The target, a predicted transcriptional regulator from Eggerthellaceae: MKNPFKKSIEISEFHAYDYLDSNETIAAFLSAALEENDPEFFQKALGEVARARGMAAVAQKAGVGRESLYKSLSAEGNPRFATIMDVLDALGFKLTVTPNA

The starting design, a 94-residue minibinder: MSEEEKKKEELIEFYKKFVRVLAKMLRKNKGKEAKEKLAGVLAMYILRFLVAKTGKKPSLAVVAGLTPEEALELAEKILKGEPEDVLKELKEME

In silico complex, binder last:
């Protein structure tokens, strides 16, 4: 069976937003991004999730300005870790640490 | 290196990392509907990577129609640095 989303796929937008629509999917996506051990990439991945949920709503819950959040999660951003924690909390997620095997 | 070339290289690496992440998610996912959705997202990042890396645009219909298994196979070739092989395979699927 071919991909059922064939007709809805458009290049001009990141259709990833259409899939990142559940807490389970978002948590899996962010966890997989963290496994890359690349802070800039995780920052960009978090930006994709924030856009999917609505940047204004995420910023309001995180206690930051919308424009500030947009810049913080952009390619040129350098957010403080506290900002990352606030965004994750606004999205309904918590970070945990597990030891390596 | 010009600023345009730097931006292009950053975009290529961004898409490549999304290909890697989405392939990992697809391999781990056991739900049929979820796998189909992830395959669609993965296929779009494969398309964006190929356009950015090679300047060539494969058929949208072929890319949108990739099965999860096909999308994973092509993703692995991209991650091994074989974008021209991926373009050739997509052309053969037309």
């Amino acid at each position: 069976m071919k991909n059922p989303f064939k007709k809805s796929i458009e290049i001009s937008e990141f259709h990833a937003y259409d899939y990142l629509d559940s807490n389970e999917t978002i948590a899996a996506f962010l966890s997989a991004a963290l496994e890359e051990n690349d802070p800039e990439f995780f920052q960009k991945a978090l930006g994709e999730v924030a856009r999917a949920r609505g940047m204004a709503a995420v910023a309001q819950k995180a206690g930051v300005g919308r424009e500030s959040l947009y810049k913080s999660l952009s390619a040129e951003g350098n957010p403080r870790f506290a900002t990352i924690m606030d965004v994750l909390d606004a999205l309904g997620f918590k970070l945990t640490v597990t030891p390596n095997a | 290196m010009s600023e345009e070339e730097k931006k292009k290289e950053e975009l290529i690496e961004f898409y490549k990392k999304f290909v890697r992440v989405l392939a990992k998610m697809l391999r781990k996912n056991k739900g049929k509907e979820a796998k189909e959705k992830l395959a669609g997202v993965l296929a779009m990042y494969i398309l964006r990577f190929l356009v950015a890396k090679t300047g060539k645009k494969p058929s949208l219909a072929v890319v949108a129609g990739l099965t999860p298994e096909e999308a994973l196979e092509l993703a692995e070739k991209i991650l091994k640095g074989e974008p021209e092989d991926v373009l050739k395979e997509l052309k053969e699927m037309e």

The site was mostly helical. Binder helix 1 lay across a hydrophobic patch formed by target F29, A32 and F41, with salt bridges to target E36 and D38 at its edge. Binder helix 2 covered target I11, A16 and Y19. All structures and outcomes here were computed, and none was confirmed by experiment.

The first edit, V41M in helix 2, was predicted to boost binding greatly. Valine had touched target A16 and Y19, whereas methionine kept A16 and reached L20 and F29. The binder shifted, bringing its L22 against target F29 too. The longer, flexible side chain probably filled hydrophobic space beyond valine's reach. This design became the baseline.

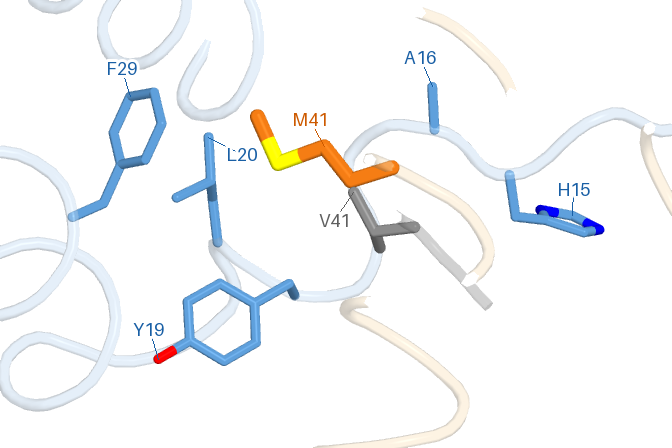
V41M, with the old side chain gray, the new one orange, and target H15, A16, Y19, L20 and F29 blue. Dashes in these pictures mark polar contacts in a single prediction; the discussion ignores those that don't recur across predictions.

L22Y+A61T scored below the baseline. In helix 1, tyrosine met target F29 as leucine had, while position 61 in helix 3 lost a faint contact with target K7. Binder M41 also left target L20. The ring may have crowded the patch, but neither edit was tested alone.

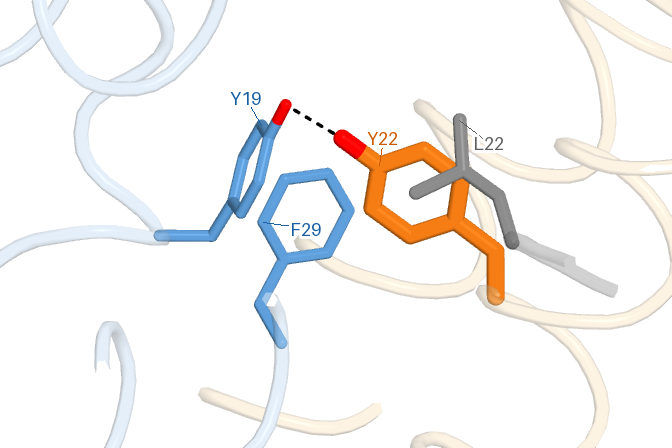
L22Y beside target Y19 and F29.

K37M+A61R gave a large predicted loss. In helix 2, lysine had rested on target D18 and Y19 and formed a salt bridge with D21. Methionine, in an altered pose, touched target Y19, D21 and T25 but offered no charge. Binder R61 found no stable partner. The missing salt bridge was a plausible cause, though the arginine could have contributed.

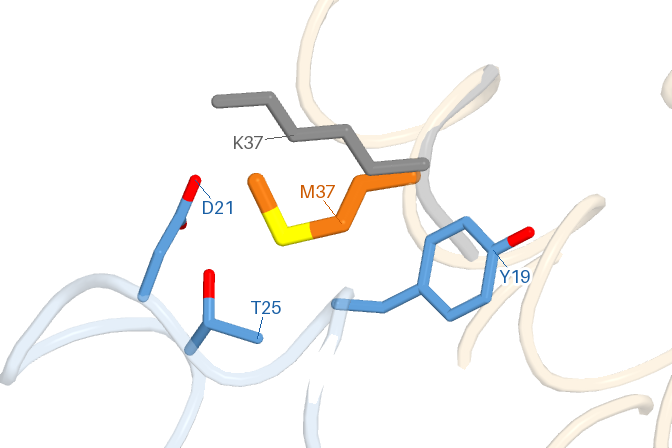
K37M with target Y19, D21 and T25, the old binder overlaid on the new pose.

K7R left predicted binding essentially unchanged and was not kept. Either residue at this helix 1 position paired with target E76, as expected when the positive charge is conserved.

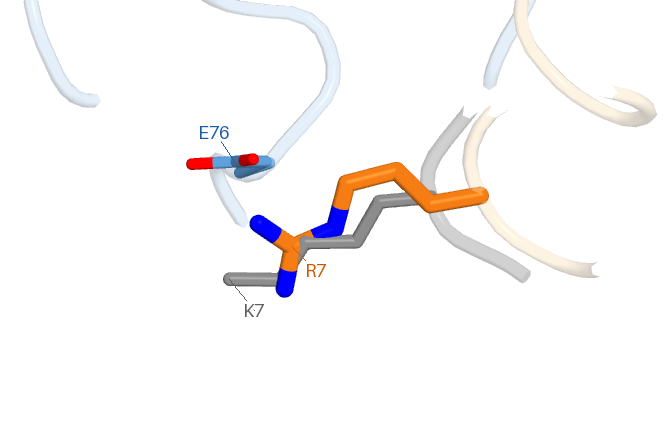
K7R next to target E76.

M25A+K32A scored about level with the baseline, which stayed in place. The helix 1 methionine had spanned target Y19, A28, F29 and A32, and alanine retained only A28. Position 32 in helix 2 had no lasting contact either way. The binder moved and its K28 gained a salt bridge to target E35, perhaps offsetting the lost packing.

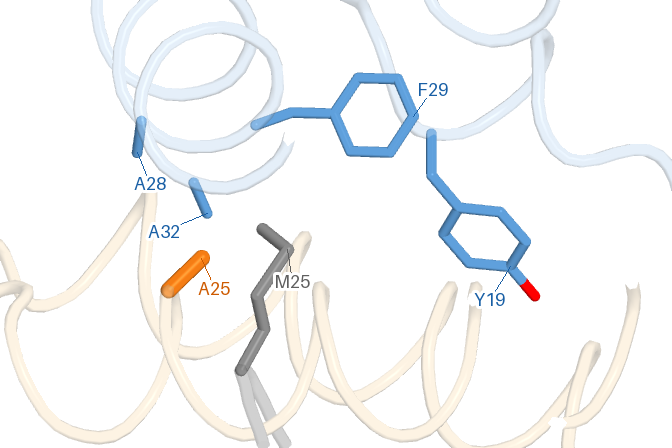
M25A among target Y19, A28, F29 and A32.

L38A+V63E was predicted to impair binding. Shortening the helix 2 leucine removed its contact with target Y19, and in the resulting pose binder M25 left that ring as well. Position 63 in helix 3 engaged the target neither before nor after, making L38A the likelier cause.

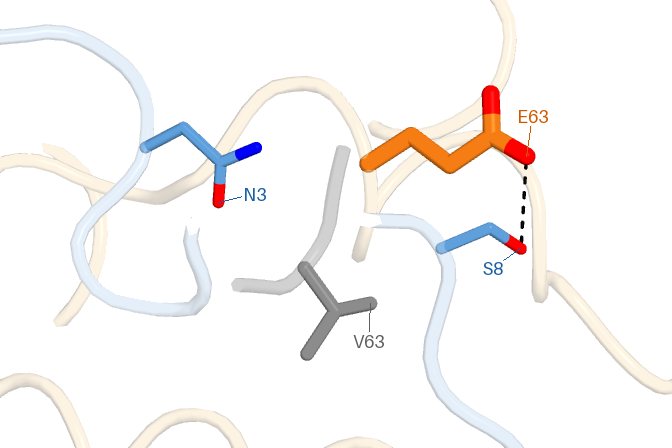
V63E with target N3 and S8, the old binder superposed on the new pose.

L38T, on its own, brought a predicted loss. Threonine failed to hold target Y19, and binder M25 again slipped from target Y19 and A32. A short, polar, beta-branched residue apparently could not replace leucine's reach.

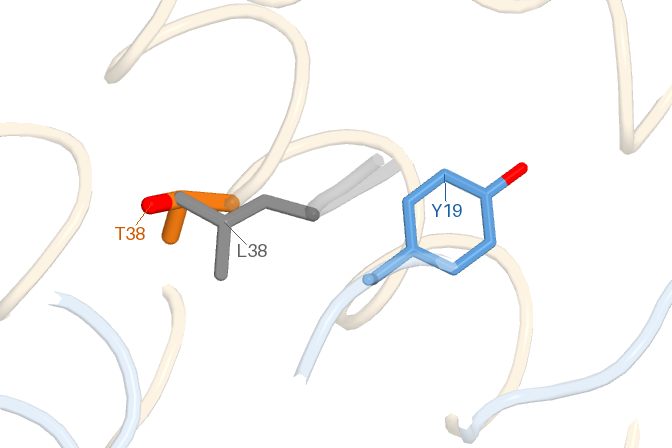
L38T near target Y19.

K37I was predicted to diminish binding sharply. Isoleucine only grazed target Y19, giving up the packing on D18 and the salt bridge to D21, and the binder rearranged much as it had with K37M+A61R. This single edit showed that the lysine mattered, probably because its long stem packed while its charged tip met the aspartate.

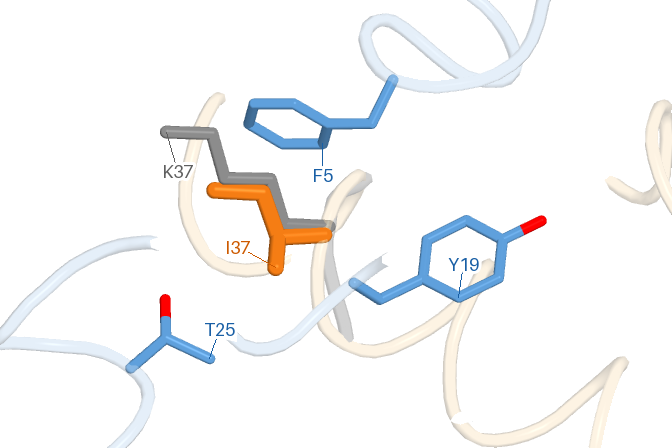
K37I with target F5, Y19 and T25, the old binder overlaid on the new pose.

K32F+Y45S scored far below the baseline. The helix 2 tyrosine had leaned on target E48 and hydrogen-bonded to it, while serine merely brushed target F14. As the pose changed, binder F18 lost target A45 and E48, and binder L22 lost target F29. Binder position 32 still had no steady partner, so the contacts pointed toward Y45S without isolating it.

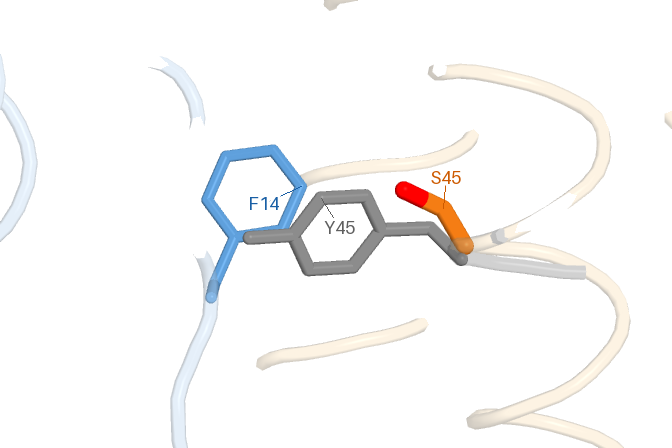
Y45S and target F14, with the old binder placed on the new pose.

L38V+L60V was predicted to diminish binding. In helix 3, V60 picked up target I9 where leucine had made no stable contact. However, V38 lost target Y19, as did binder M25 and K37. Since valine is nonpolar, the trouble shared by the replacements at position 38 seemed to be length more than polarity.

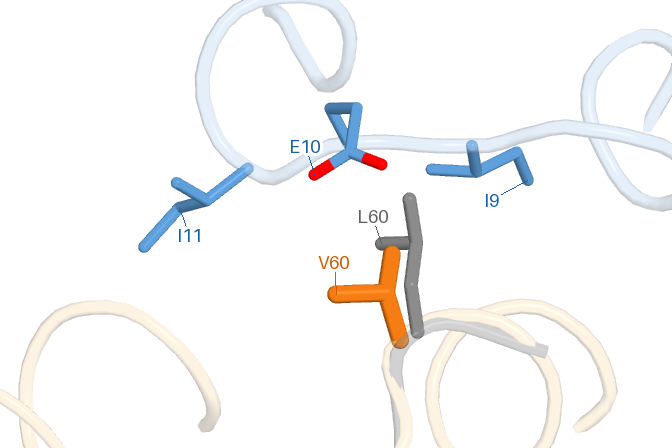
L60V with target I9, E10 and I11, the old binder superposed on the new pose.

F18M produced a predicted gain and joined V41M in the baseline. The helix 1 phenylalanine had touched target F29, F41, K44, A45 and E48. Methionine kept just the aromatic pair, and elsewhere binder L60 settled onto target I11. A flexible chain may have fitted those rings more comfortably, although the contacts alone did not explain the gain.

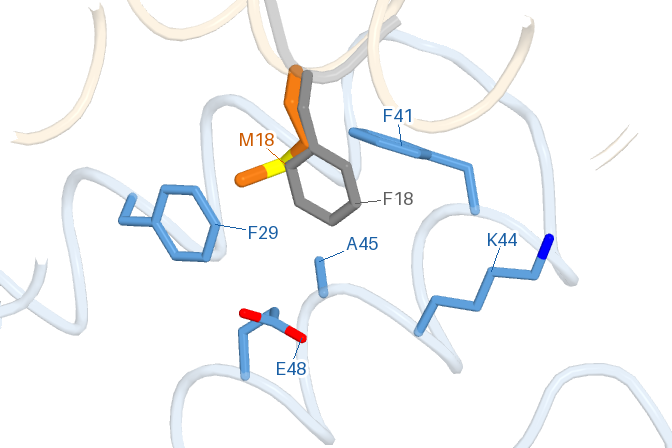
F18M amid target F29, F41, K44, A45 and E48.

R48K+G65E made no appreciable difference to predicted binding and was dropped. In helix 2, R48 had only skimmed target Y17 and E48, as G65 in helix 3 had target K7. Neither replacement held a contact, suggesting that little had depended on these positions.

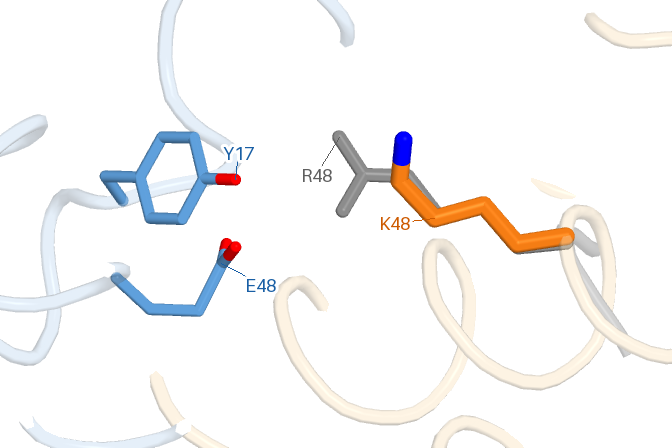
R48K near target Y17 and E48.

F14E was predicted to impair binding severely. This helix 1 phenylalanine had lain against target F41 and K44. Glutamate made a salt bridge with target K44 but lost F41, and the binder shifted, its M25 leaving target Y19 and A32. The new charge pair evidently did not repay the loss of aromatic packing.

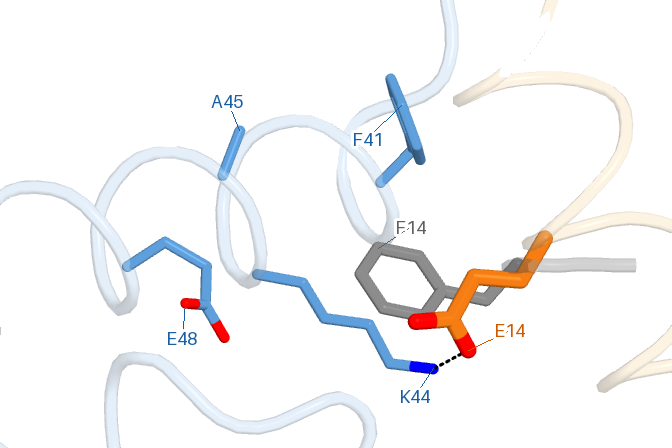
F14E with target F41, K44, A45 and E48.

L60A+E69D scored on a par with the baseline and was not carried forward. Leucine had contacted target E10 and I11, whereas alanine scarcely reached I11. Position 69 in helix 4 stayed out of the interface. This helix 3 contact therefore looked dispensable.

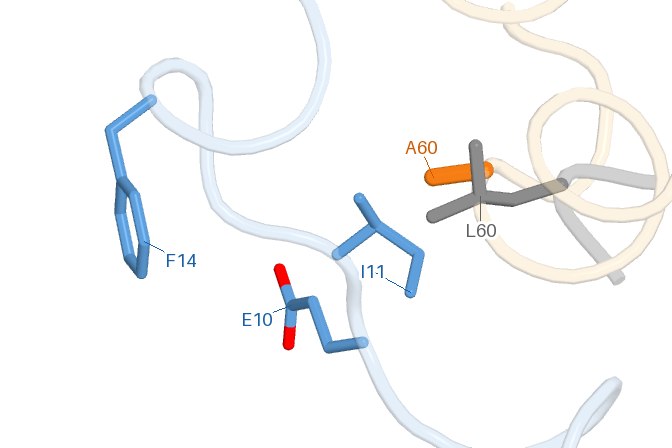
L60A beside target E10, I11 and F14.

E36P in the binder led to a predicted loss. Neither residue touched the target consistently, so the contacts offered no clear reason. Proline lacks a backbone amide hydrogen and may have disturbed helix 2 right beside binder K37.

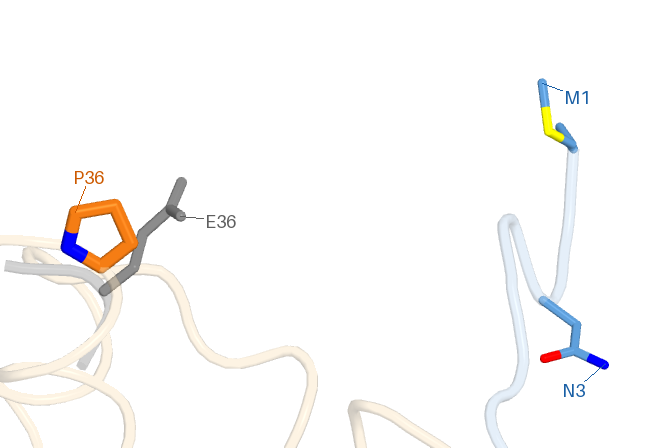
E36P with target M1 and N3.

M18A+L60A scored below the baseline. Binder A18 kept target F41 but lost F29, and A60 let go of target E10 and I11. The pose moved, breaking the salt bridge from binder R20 to target E36. Because L60A had been tolerated alongside E69D, the loss probably came from underfilling the space at position 18.

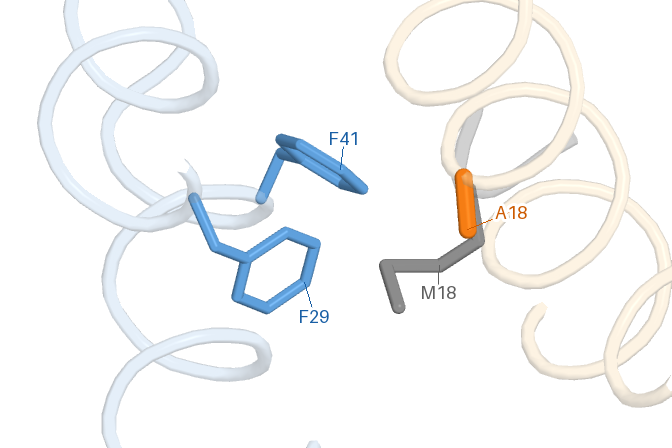
M18A facing target F29 and F41.

M25A+N29V was predicted to improve binding and became the baseline. Alanine again kept only target A28, while loop position 29 exchanged a glancing contact with target Y19 for packing on E24. In the new pose, binder V21 gained target F29 and A33, binder K28 paired with target E35, and binder L38 left target Y19 and lay on T25. The smaller alanine may have let helix 1 reseat while valine supported the loop. M25A had been neutral with K32A on an earlier baseline, which hinted at a role for N29V, but that edit was never tried alone.

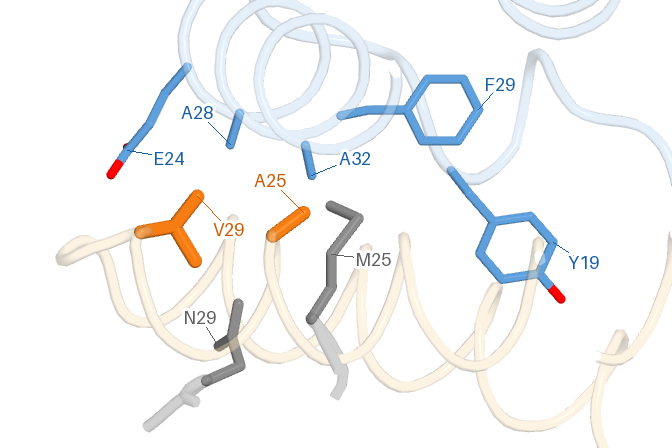
M25A+N29V with target Y19, E24, A28, F29 and A32.

The best design, F18M+M25A+N29V+V41M, scored far above the start and had a confidently predicted interface: MSEEEKKKEELIEFYKKMVRVLAKALRKVKGKEAKEKLAGMLAMYILRFLVAKTGKKPSLAVVAGLTPEEALELAEKILKGEPEDVLKELKEME

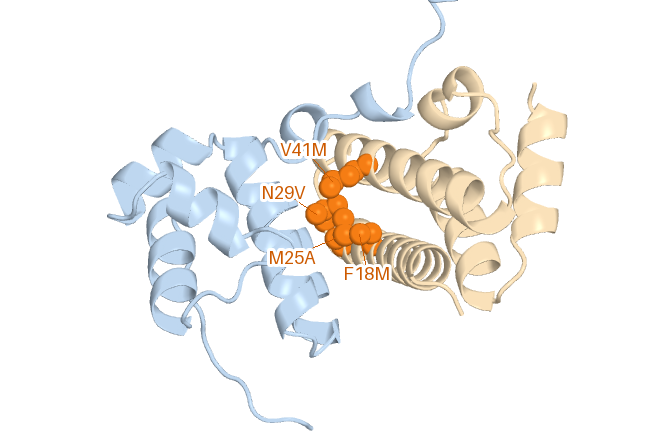
The final complex, with the target pale blue, the binder pale orange and side chains that differ from the start as orange spheres.

Overall, the predictions favored a hydrophobic center with charged partners around it. On binder helix 1, that meant aromatic F14, flexible M18 and aliphatic V21 and L22 over the patch at target F29 and F41. Basic binder residues K17, R20, K24 and K28 met the acidic rim of target E35, E36 and D38. A small residue at binder position 25 did well together with valine at 29, in a design whose loop backbone hydrogen-bonded to target E24.

On helix 2, the predictions preferred methionine at 41 to reach target L20, lysine at 37 to pair with target D21, leucine at 38 and, less certainly, tyrosine at 45. They disfavored an acid at binder position 14, a nonpolar replacement at 37, a shorter side chain at 38 and proline at 36. On the weaker evidence of paired edits, they also argued against alanine at 18, tyrosine at 22 and serine at 45.